# Reshaping a minibinder for an archaeal nucleotidyl transferase domain

The binder covers a surface of strands, helices and loops on an archaeal polymerase nucleotidyl transferase domain-containing protein. Aromatic and aliphatic side chains lie there among aspartates, arginines and lysines. The 67-residue binder meets them mainly with its third helix.

Target sequence: MDKTANKIDKKTYQLIKKHLKFLKKFKPQKIILFGSRARGEHLEGSDVDLIIISENFQGVEFRERISRAYGLWDKKQNLDIICYTPEEIKKRINQLGIVQQAVKEGIEIKY

Starting binder: NLEEIFRRIKRIIREFARSGDIERVREDLEKIDLDDDNLRDTFYYGLGKLRYEFSEEQLEELLDVFN

Predicted complex (target, then binder):
């Protein structure tokens, strides 16, 4: 937990922790920070990009997952989330796409 | 590679704001060289980043682009 905070900019970590209560509604098995904040290349005001991995998304259309994410976030926050099942991660890790990129550059958030 | 594709997808989404032409969005997305699952994922990720640029009605149209 403290080690995760040391790998990630404190402001980014505090934003994620502030929203953990809402993130836990997805029953995540794993949360991965990716994108510019994971690479240490972010500009002020950059979005916080998260992948949420949960079996709870099984049988839920990808469009519906996105709609739920939009409805659960505070309108003042710039958090972008993408939700996958563990099985979807295994398939996508071998394909050009966001998952493959996130696995290479991402930082797991311990919570 | 993915970065260039992602920029093209965001441009396609932003052009919808000006045109209102969802069929143009579908046509432009078909030109992206990415498999179907990852094209859909990347599109919805880009839409998420641009969501505040659209009304709720526009978002519903874009959310349904893949049926």

All structures and outcomes here are computed rather than measured, with a model scoring each interface. Every mutant carries replacements in the binder and is compared with the baseline, the best design so far.

## 1. Positions 40 and 41

Problem: What do Arg40 to Phe and Asp41 to Phe do in helix 3?

Solution: The mutant is far inferior by the score. In the baseline, Arg40 only grazes the target, while Asp41 touches target Phe62, hydrogen-bonds to Tyr84 and forms a salt bridge with Arg92. Phenylalanine cannot supply those polar bonds, a possible explanation, though the model cannot place this mutant reliably.

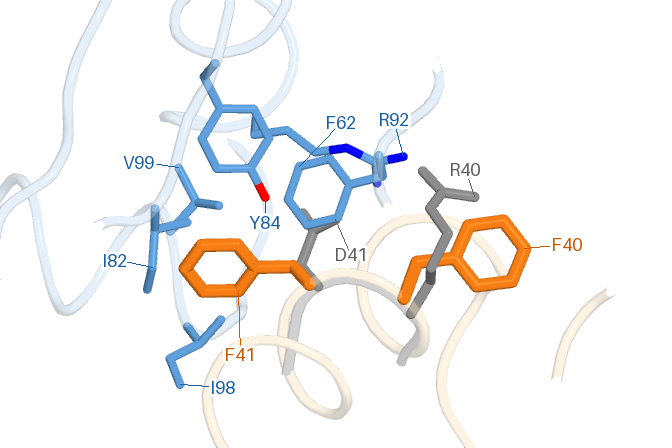
Asp41 to Phe and Arg40 to Phe near target Phe62, Tyr84 and Arg92, with old side chains gray, new ones orange and target residues blue. Throughout, dashed lines are the polar contacts of just the one model drawn; the description keeps to bonds found in a majority of the models.

## 2. Positions 2 and 47

Problem: How do Leu2 to Glu and Leu47 to Arg fare?

Solution: They are expected to hurt greatly, and no dependable binding arrangement emerges. Leu2, in helix 1, normally rests on target Gly97 and Gln101, while Leu47, in helix 3, has no lasting target contact. Charges in place of these leucines may disturb the interface or the binder's own fold.

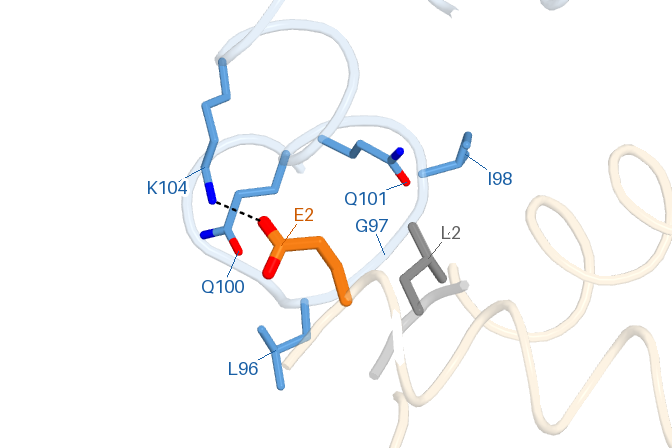
Leu2 to Glu near target Gly97 and Gln101.

## 3. Positions 41 and 51

Problem: What follows from Asp41 to Trp and Arg51 to Asn?

Solution: The result is far inferior by the score, and its placement is uncertain. Baseline Arg51, in helix 3, lies against target Tyr70 and pairs with Asp80. Both replacements remove a salt-bridging charge, so either could be responsible.

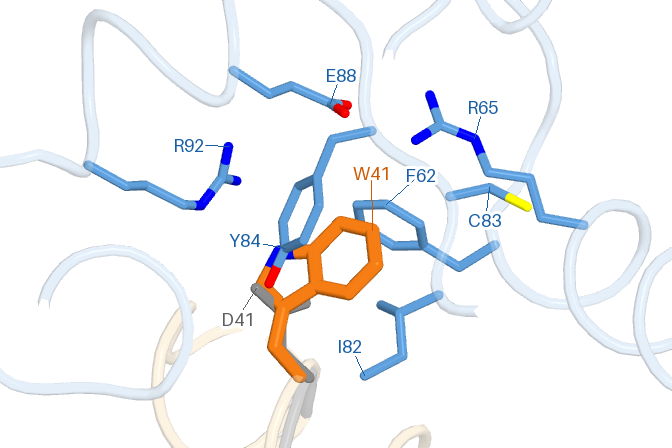
Asp41 to Trp near target Phe62, Tyr84 and Arg92.

## 4. Positions 35 and 47

Problem: What is the effect of Asp35 to Glu and Leu47 to Tyr?

Solution: The pair is expected to hurt. Glu35, in a loop, makes fuller contact with target Gln95, and Tyr47 reaches target Ile66. However, binder Asp41 leaves target Phe62, and binder Tyr52 loses its hydrogen bond to the target's Lys75 backbone. These losses may outweigh the added packing.

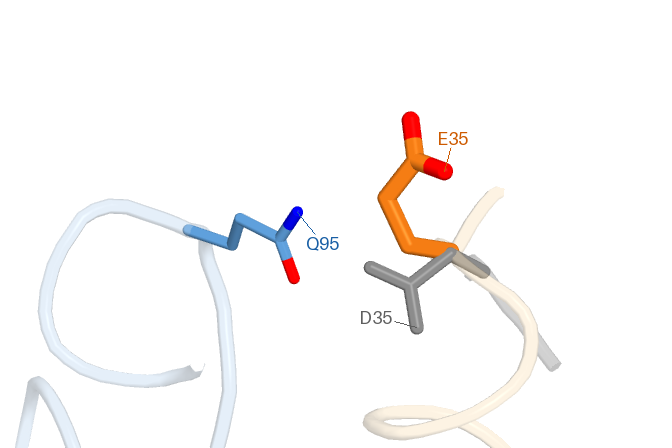
Asp35 to Glu beside target Gln95.

## 5. Positions 41 and 44

Problem: How does the binder respond to Asp41 to Tyr and Tyr44 to Glu?

Solution: By the score, it is far inferior. Tyr41 hydrogen-bonds to target Glu88 but gives up the polar bonds to Tyr84 and Arg92. Tyr44 spans target Phe62, Arg63 and Ile66, of which Glu44 keeps only Phe62. A carboxylate probably suits this largely hydrophobic patch less than a ring does.

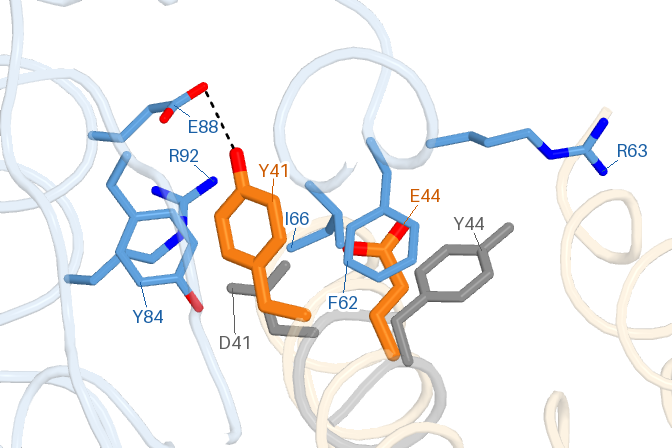
Asp41 to Tyr and Tyr44 to Glu near target Phe62, Tyr84 and Glu88.

## 6. Positions 41 and 64

Problem: What happens with Asp41 to Lys and Asp64 to Phe?

Solution: They are expected to hurt badly. The modelled complex is unreliable, but chemistry suggests reasons: Lys41 would bring a positive charge toward target Arg92, and Phe64, in helix 4, cannot keep the aspartate's salt bridge to target Arg63.

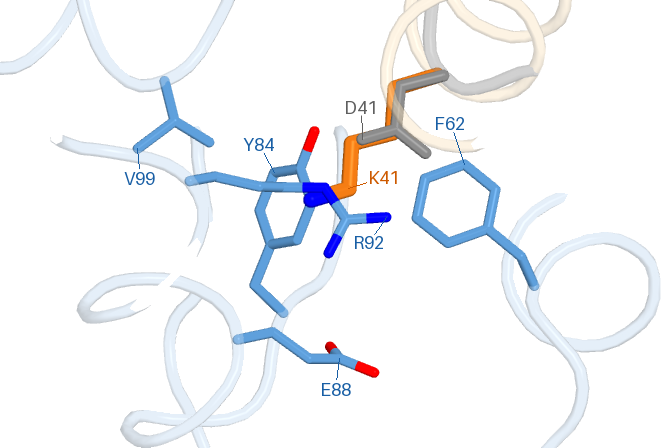
Asp41 to Lys, overlaid on the baseline's pose, near target Tyr84 and Arg92.

## 7. Positions 41 and 64

Problem: What about Asp41 to Gln and Asp64 to Trp?

Solution: This mutant is also far inferior by the score, with no trustworthy placement. Glutamine can hydrogen-bond, but neither new residue offers a negative charge to target Arg92 or Arg63, which may explain the drop.

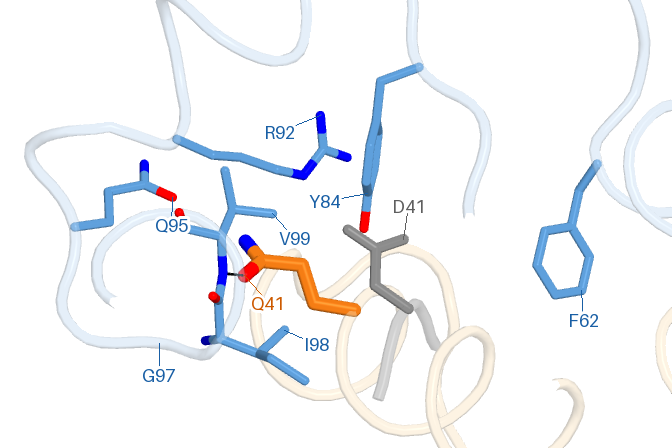
Asp41 to Gln near target Phe62, Tyr84 and Arg92.

## 8. Positions 38 and 49

Problem: What do Asn38 to Phe and Lys49 to Thr do in helix 3?

Solution: The score is about level, so the baseline stays. Phe38 trades a hydrogen bond with target Gln95 for contact with Leu96. Thr49 gives up salt bridges to target Asp47, Asp49 and Asp80, making a backbone hydrogen bond to Asp80 instead. Binder Arg51 switches from target Asp80 to Asp47, and such rearrangements may offset the losses.

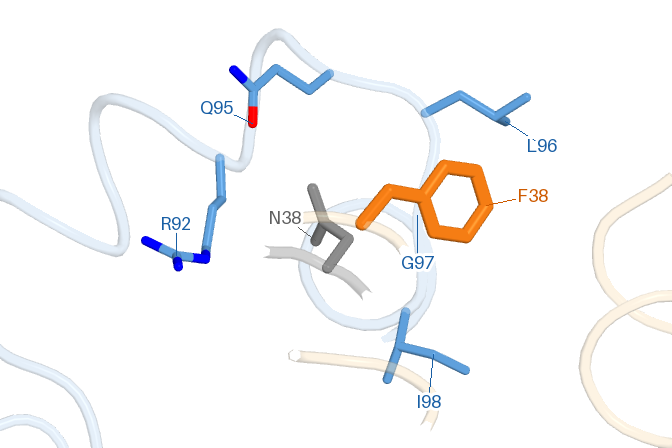
Asn38 to Phe near target Gln95, Leu96 and Gly97.

## 9. Positions 3 and 48

Problem: How do Glu3 to Arg and Gly48 to Ile fare?

Solution: The mutant is superior by the score and becomes the baseline. Gly48, in helix 3, scarcely reaches the target, whereas Ile48 nestles against its Ile66, Tyr70 and Asp80. Binder Arg51 also gains contact with target Trp73. Filling a gap with a hydrophobic side chain is a plausible cause. Position 3, in helix 1, has no stable target contact before or after, but its share is untested.

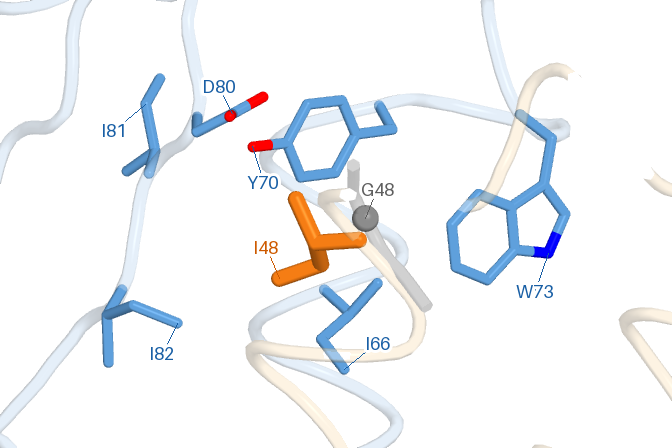
Gly48 to Ile near target Ile66, Tyr70 and Asp80.

## 10. Positions 26 and 38

Problem: What follows from Arg26 to Lys and Asn38 to Gly?

Solution: They are expected to help, and both carry forward. Position 26, in helix 2, holds no lasting target contact either way. Gly38 loses the hydrogen bond to target Gln95, but binder Asp35 now makes one, and binder Asp37 gains a salt bridge to target Arg92. Removing a side chain may let these neighbours settle closer, although binder Ile48 loses contact with target Ile66.

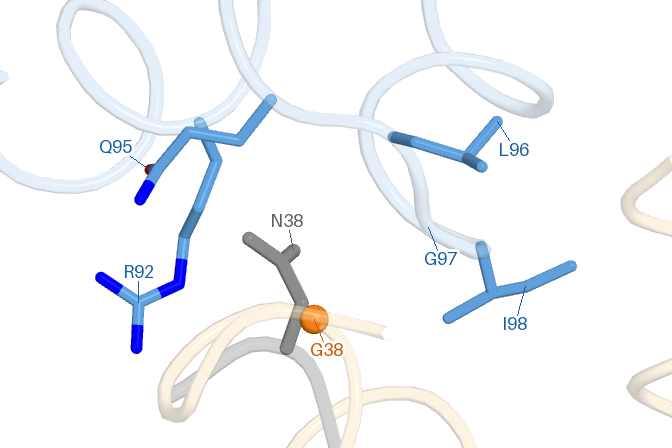
Asn38 to Gly near target Arg92, Gln95 and Gly97.

## 11. Positions 37 and 41

Problem: What is the effect of Asp37 to Leu and Asp41 to Trp?

Solution: The mutant is far inferior by the score. Leu37 touches target Tyr84, Glu88 and Arg92, and Trp41 spreads across a target patch including Phe62, Ile66 and Ile82. Yet the aspartates' salt bridges to target Lys91 and Arg92 vanish, along with hydrogen bonds to Tyr84 and Gln95. Broader packing apparently cannot replace this polar network.

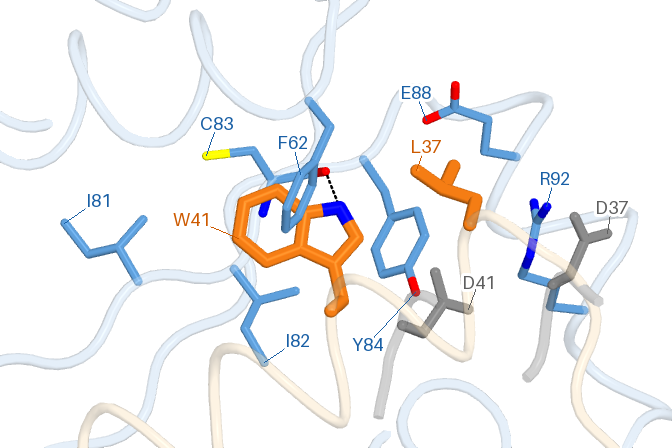
Asp41 to Trp and Asp37 to Leu near target Phe62, Tyr84 and Arg92.

## 12. Positions 1 and 2

Problem: What happens with Asn1 to Ser and Leu2 to Ile?

Solution: Little changes by the score, and neither is kept. Neither version of the terminal residue steadily engages the target, and Ile2 preserves leucine's contacts with target Gly97 and Gln101, as suits a similar hydrophobic side chain.

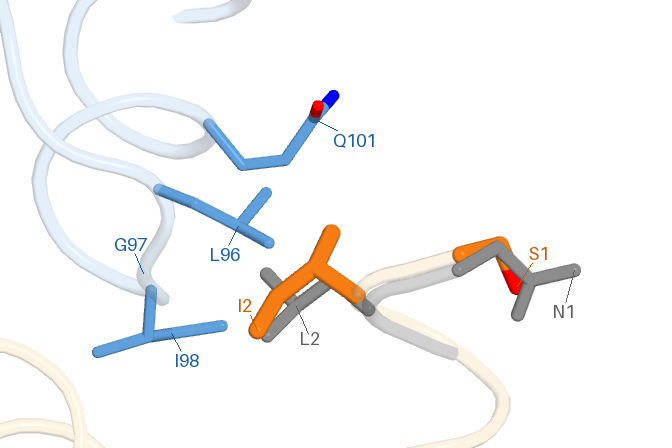
Leu2 to Ile and Asn1 to Ser with target Gly97 and Gln101.

## 13. Positions 2 and 52

Problem: How does the binder respond to Leu2 to Ile and Tyr52 to Ala?

Solution: It scores about the same, and the baseline stands. Ile2 packs as leucine does. Ala52, in helix 3, only brushes target Lys75 and loses tyrosine's hydrogen bonds to the Lys75 and Gln77 backbone, suggesting that these contribute little here.

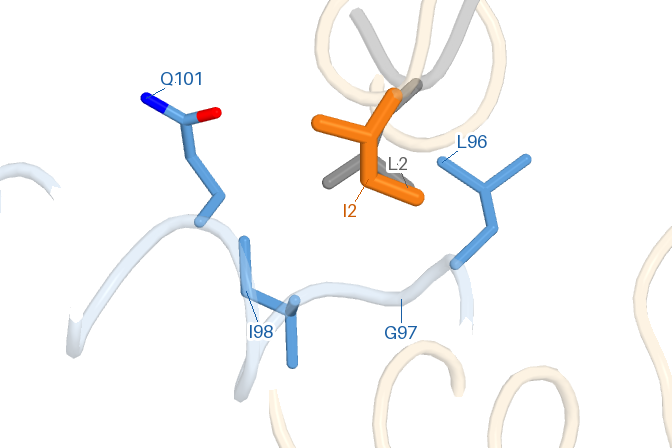
Leu2 to Ile near target Gly97 and Gln101.

## 14. Positions 2 and 40

Problem: What about Leu2 to Ile and Arg40 to Gln?

Solution: The expected effect is neutral, so neither carries forward. Ile2 again keeps its contacts, while Gln40 removes a positive charge close to target Arg92. Any relief from repulsion may be small, or offset by losses such as binder Glu60's hydrogen bond to target Trp73.

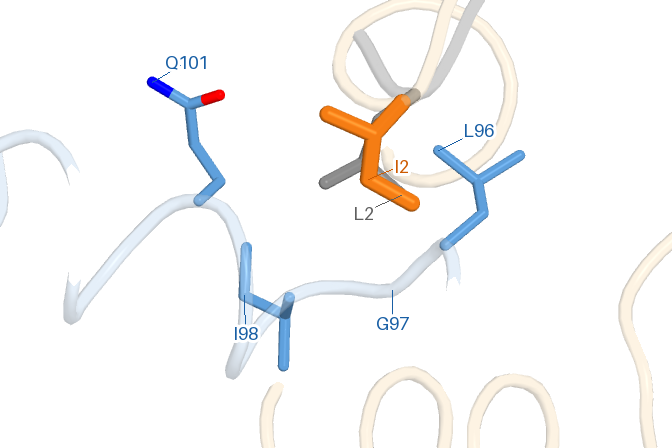
Leu2 to Ile with target Leu96, Gly97 and Gln101.

## 15. Positions 48 and 52

Problem: What do Ile48 to Asp and Tyr52 to Phe do?

Solution: They are expected to hurt greatly. Asp48 still touches target Tyr70, adding a hydrogen bond, but puts a negative charge beside target Asp80. Phe52 stays against target Lys75 without tyrosine's hydrogen bonds. Since the Ala52 mutant tolerates losing those, repulsion at position 48 is the likelier cause, though it is not tested alone.

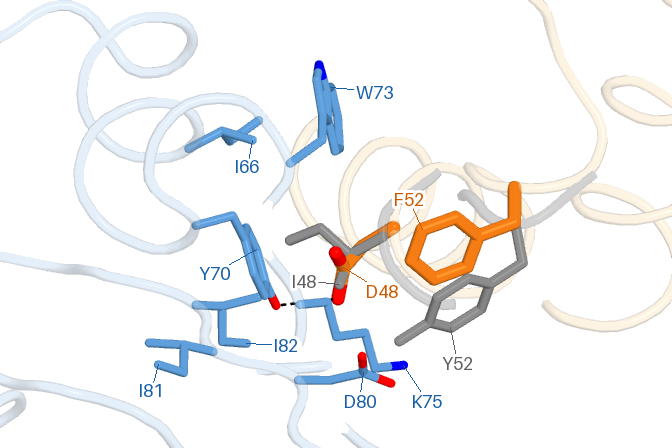
Ile48 to Asp and Tyr52 to Phe near target Tyr70, Lys75 and Asp80.

## 16. Positions 37 and 51

Problem: How do Asp37 to Glu and Arg51 to His fare?

Solution: The mutant is inferior by the score. Glu37 keeps the salt bridge to target Lys91 but loses the one to Arg92. His51 engages target Trp73, but lacks arginine's contact with Tyr70, bridge to Asp80 and hydrogen bonds to the Gln77 and Leu79 backbone. Both length and charge may matter.

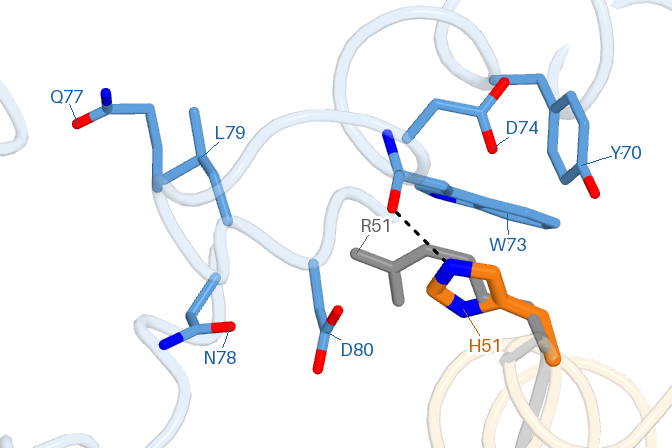
Arg51 to His near target Tyr70, Trp73 and Asp80.

## What the predictions favor

The best design is mutant 10, far superior to the start by the score. It carries Glu3 to Arg, Arg26 to Lys, Asn38 to Gly and Gly48 to Ile.

Final binder: NLREIFRRIKRIIREFARSGDIERVKEDLEKIDLDDDGLRDTFYYGLIKLRYEFSEEQLEELLDVFN

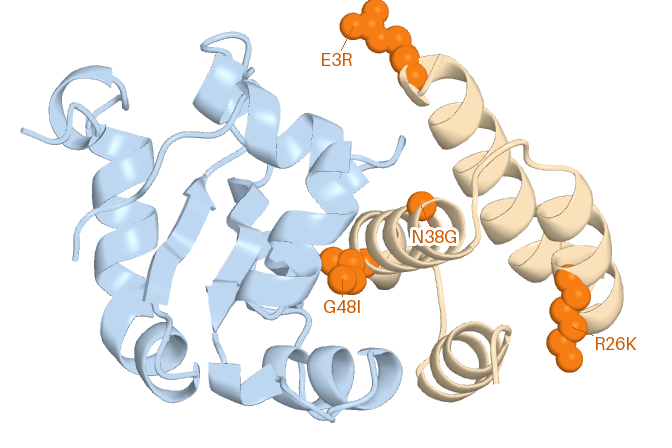
The final complex, with the target pale blue, the binder pale orange and side chains that differ from the start as orange spheres.

The predictions favor a third helix that is acidic at one end, hydrophobic in the middle and basic at the other. Binder Asp37 and Asp41 meet the target's Lys91, Arg92 and Tyr84. In the middle, binder Tyr44 covers target Phe62 and Ile66, the untested Tyr45 lies on target Phe34, Ile82 and Ile98, and Ile48 rests on target Tyr70. Binder Lys49 and Arg51 face the target's aspartates, while Glu60 and Asp64 in helix 4 pair with target Arg63.

Binder position 2 accepts leucine or isoleucine. Position 38 is glycine in the best design, and it appears adaptable, as do 40, 49 and 52. The predictions argue against an acid at 48 and against losing Arg51. Above all, they favor keeping Asp41: although it is never replaced alone, every mutant lacking it is far inferior by the score.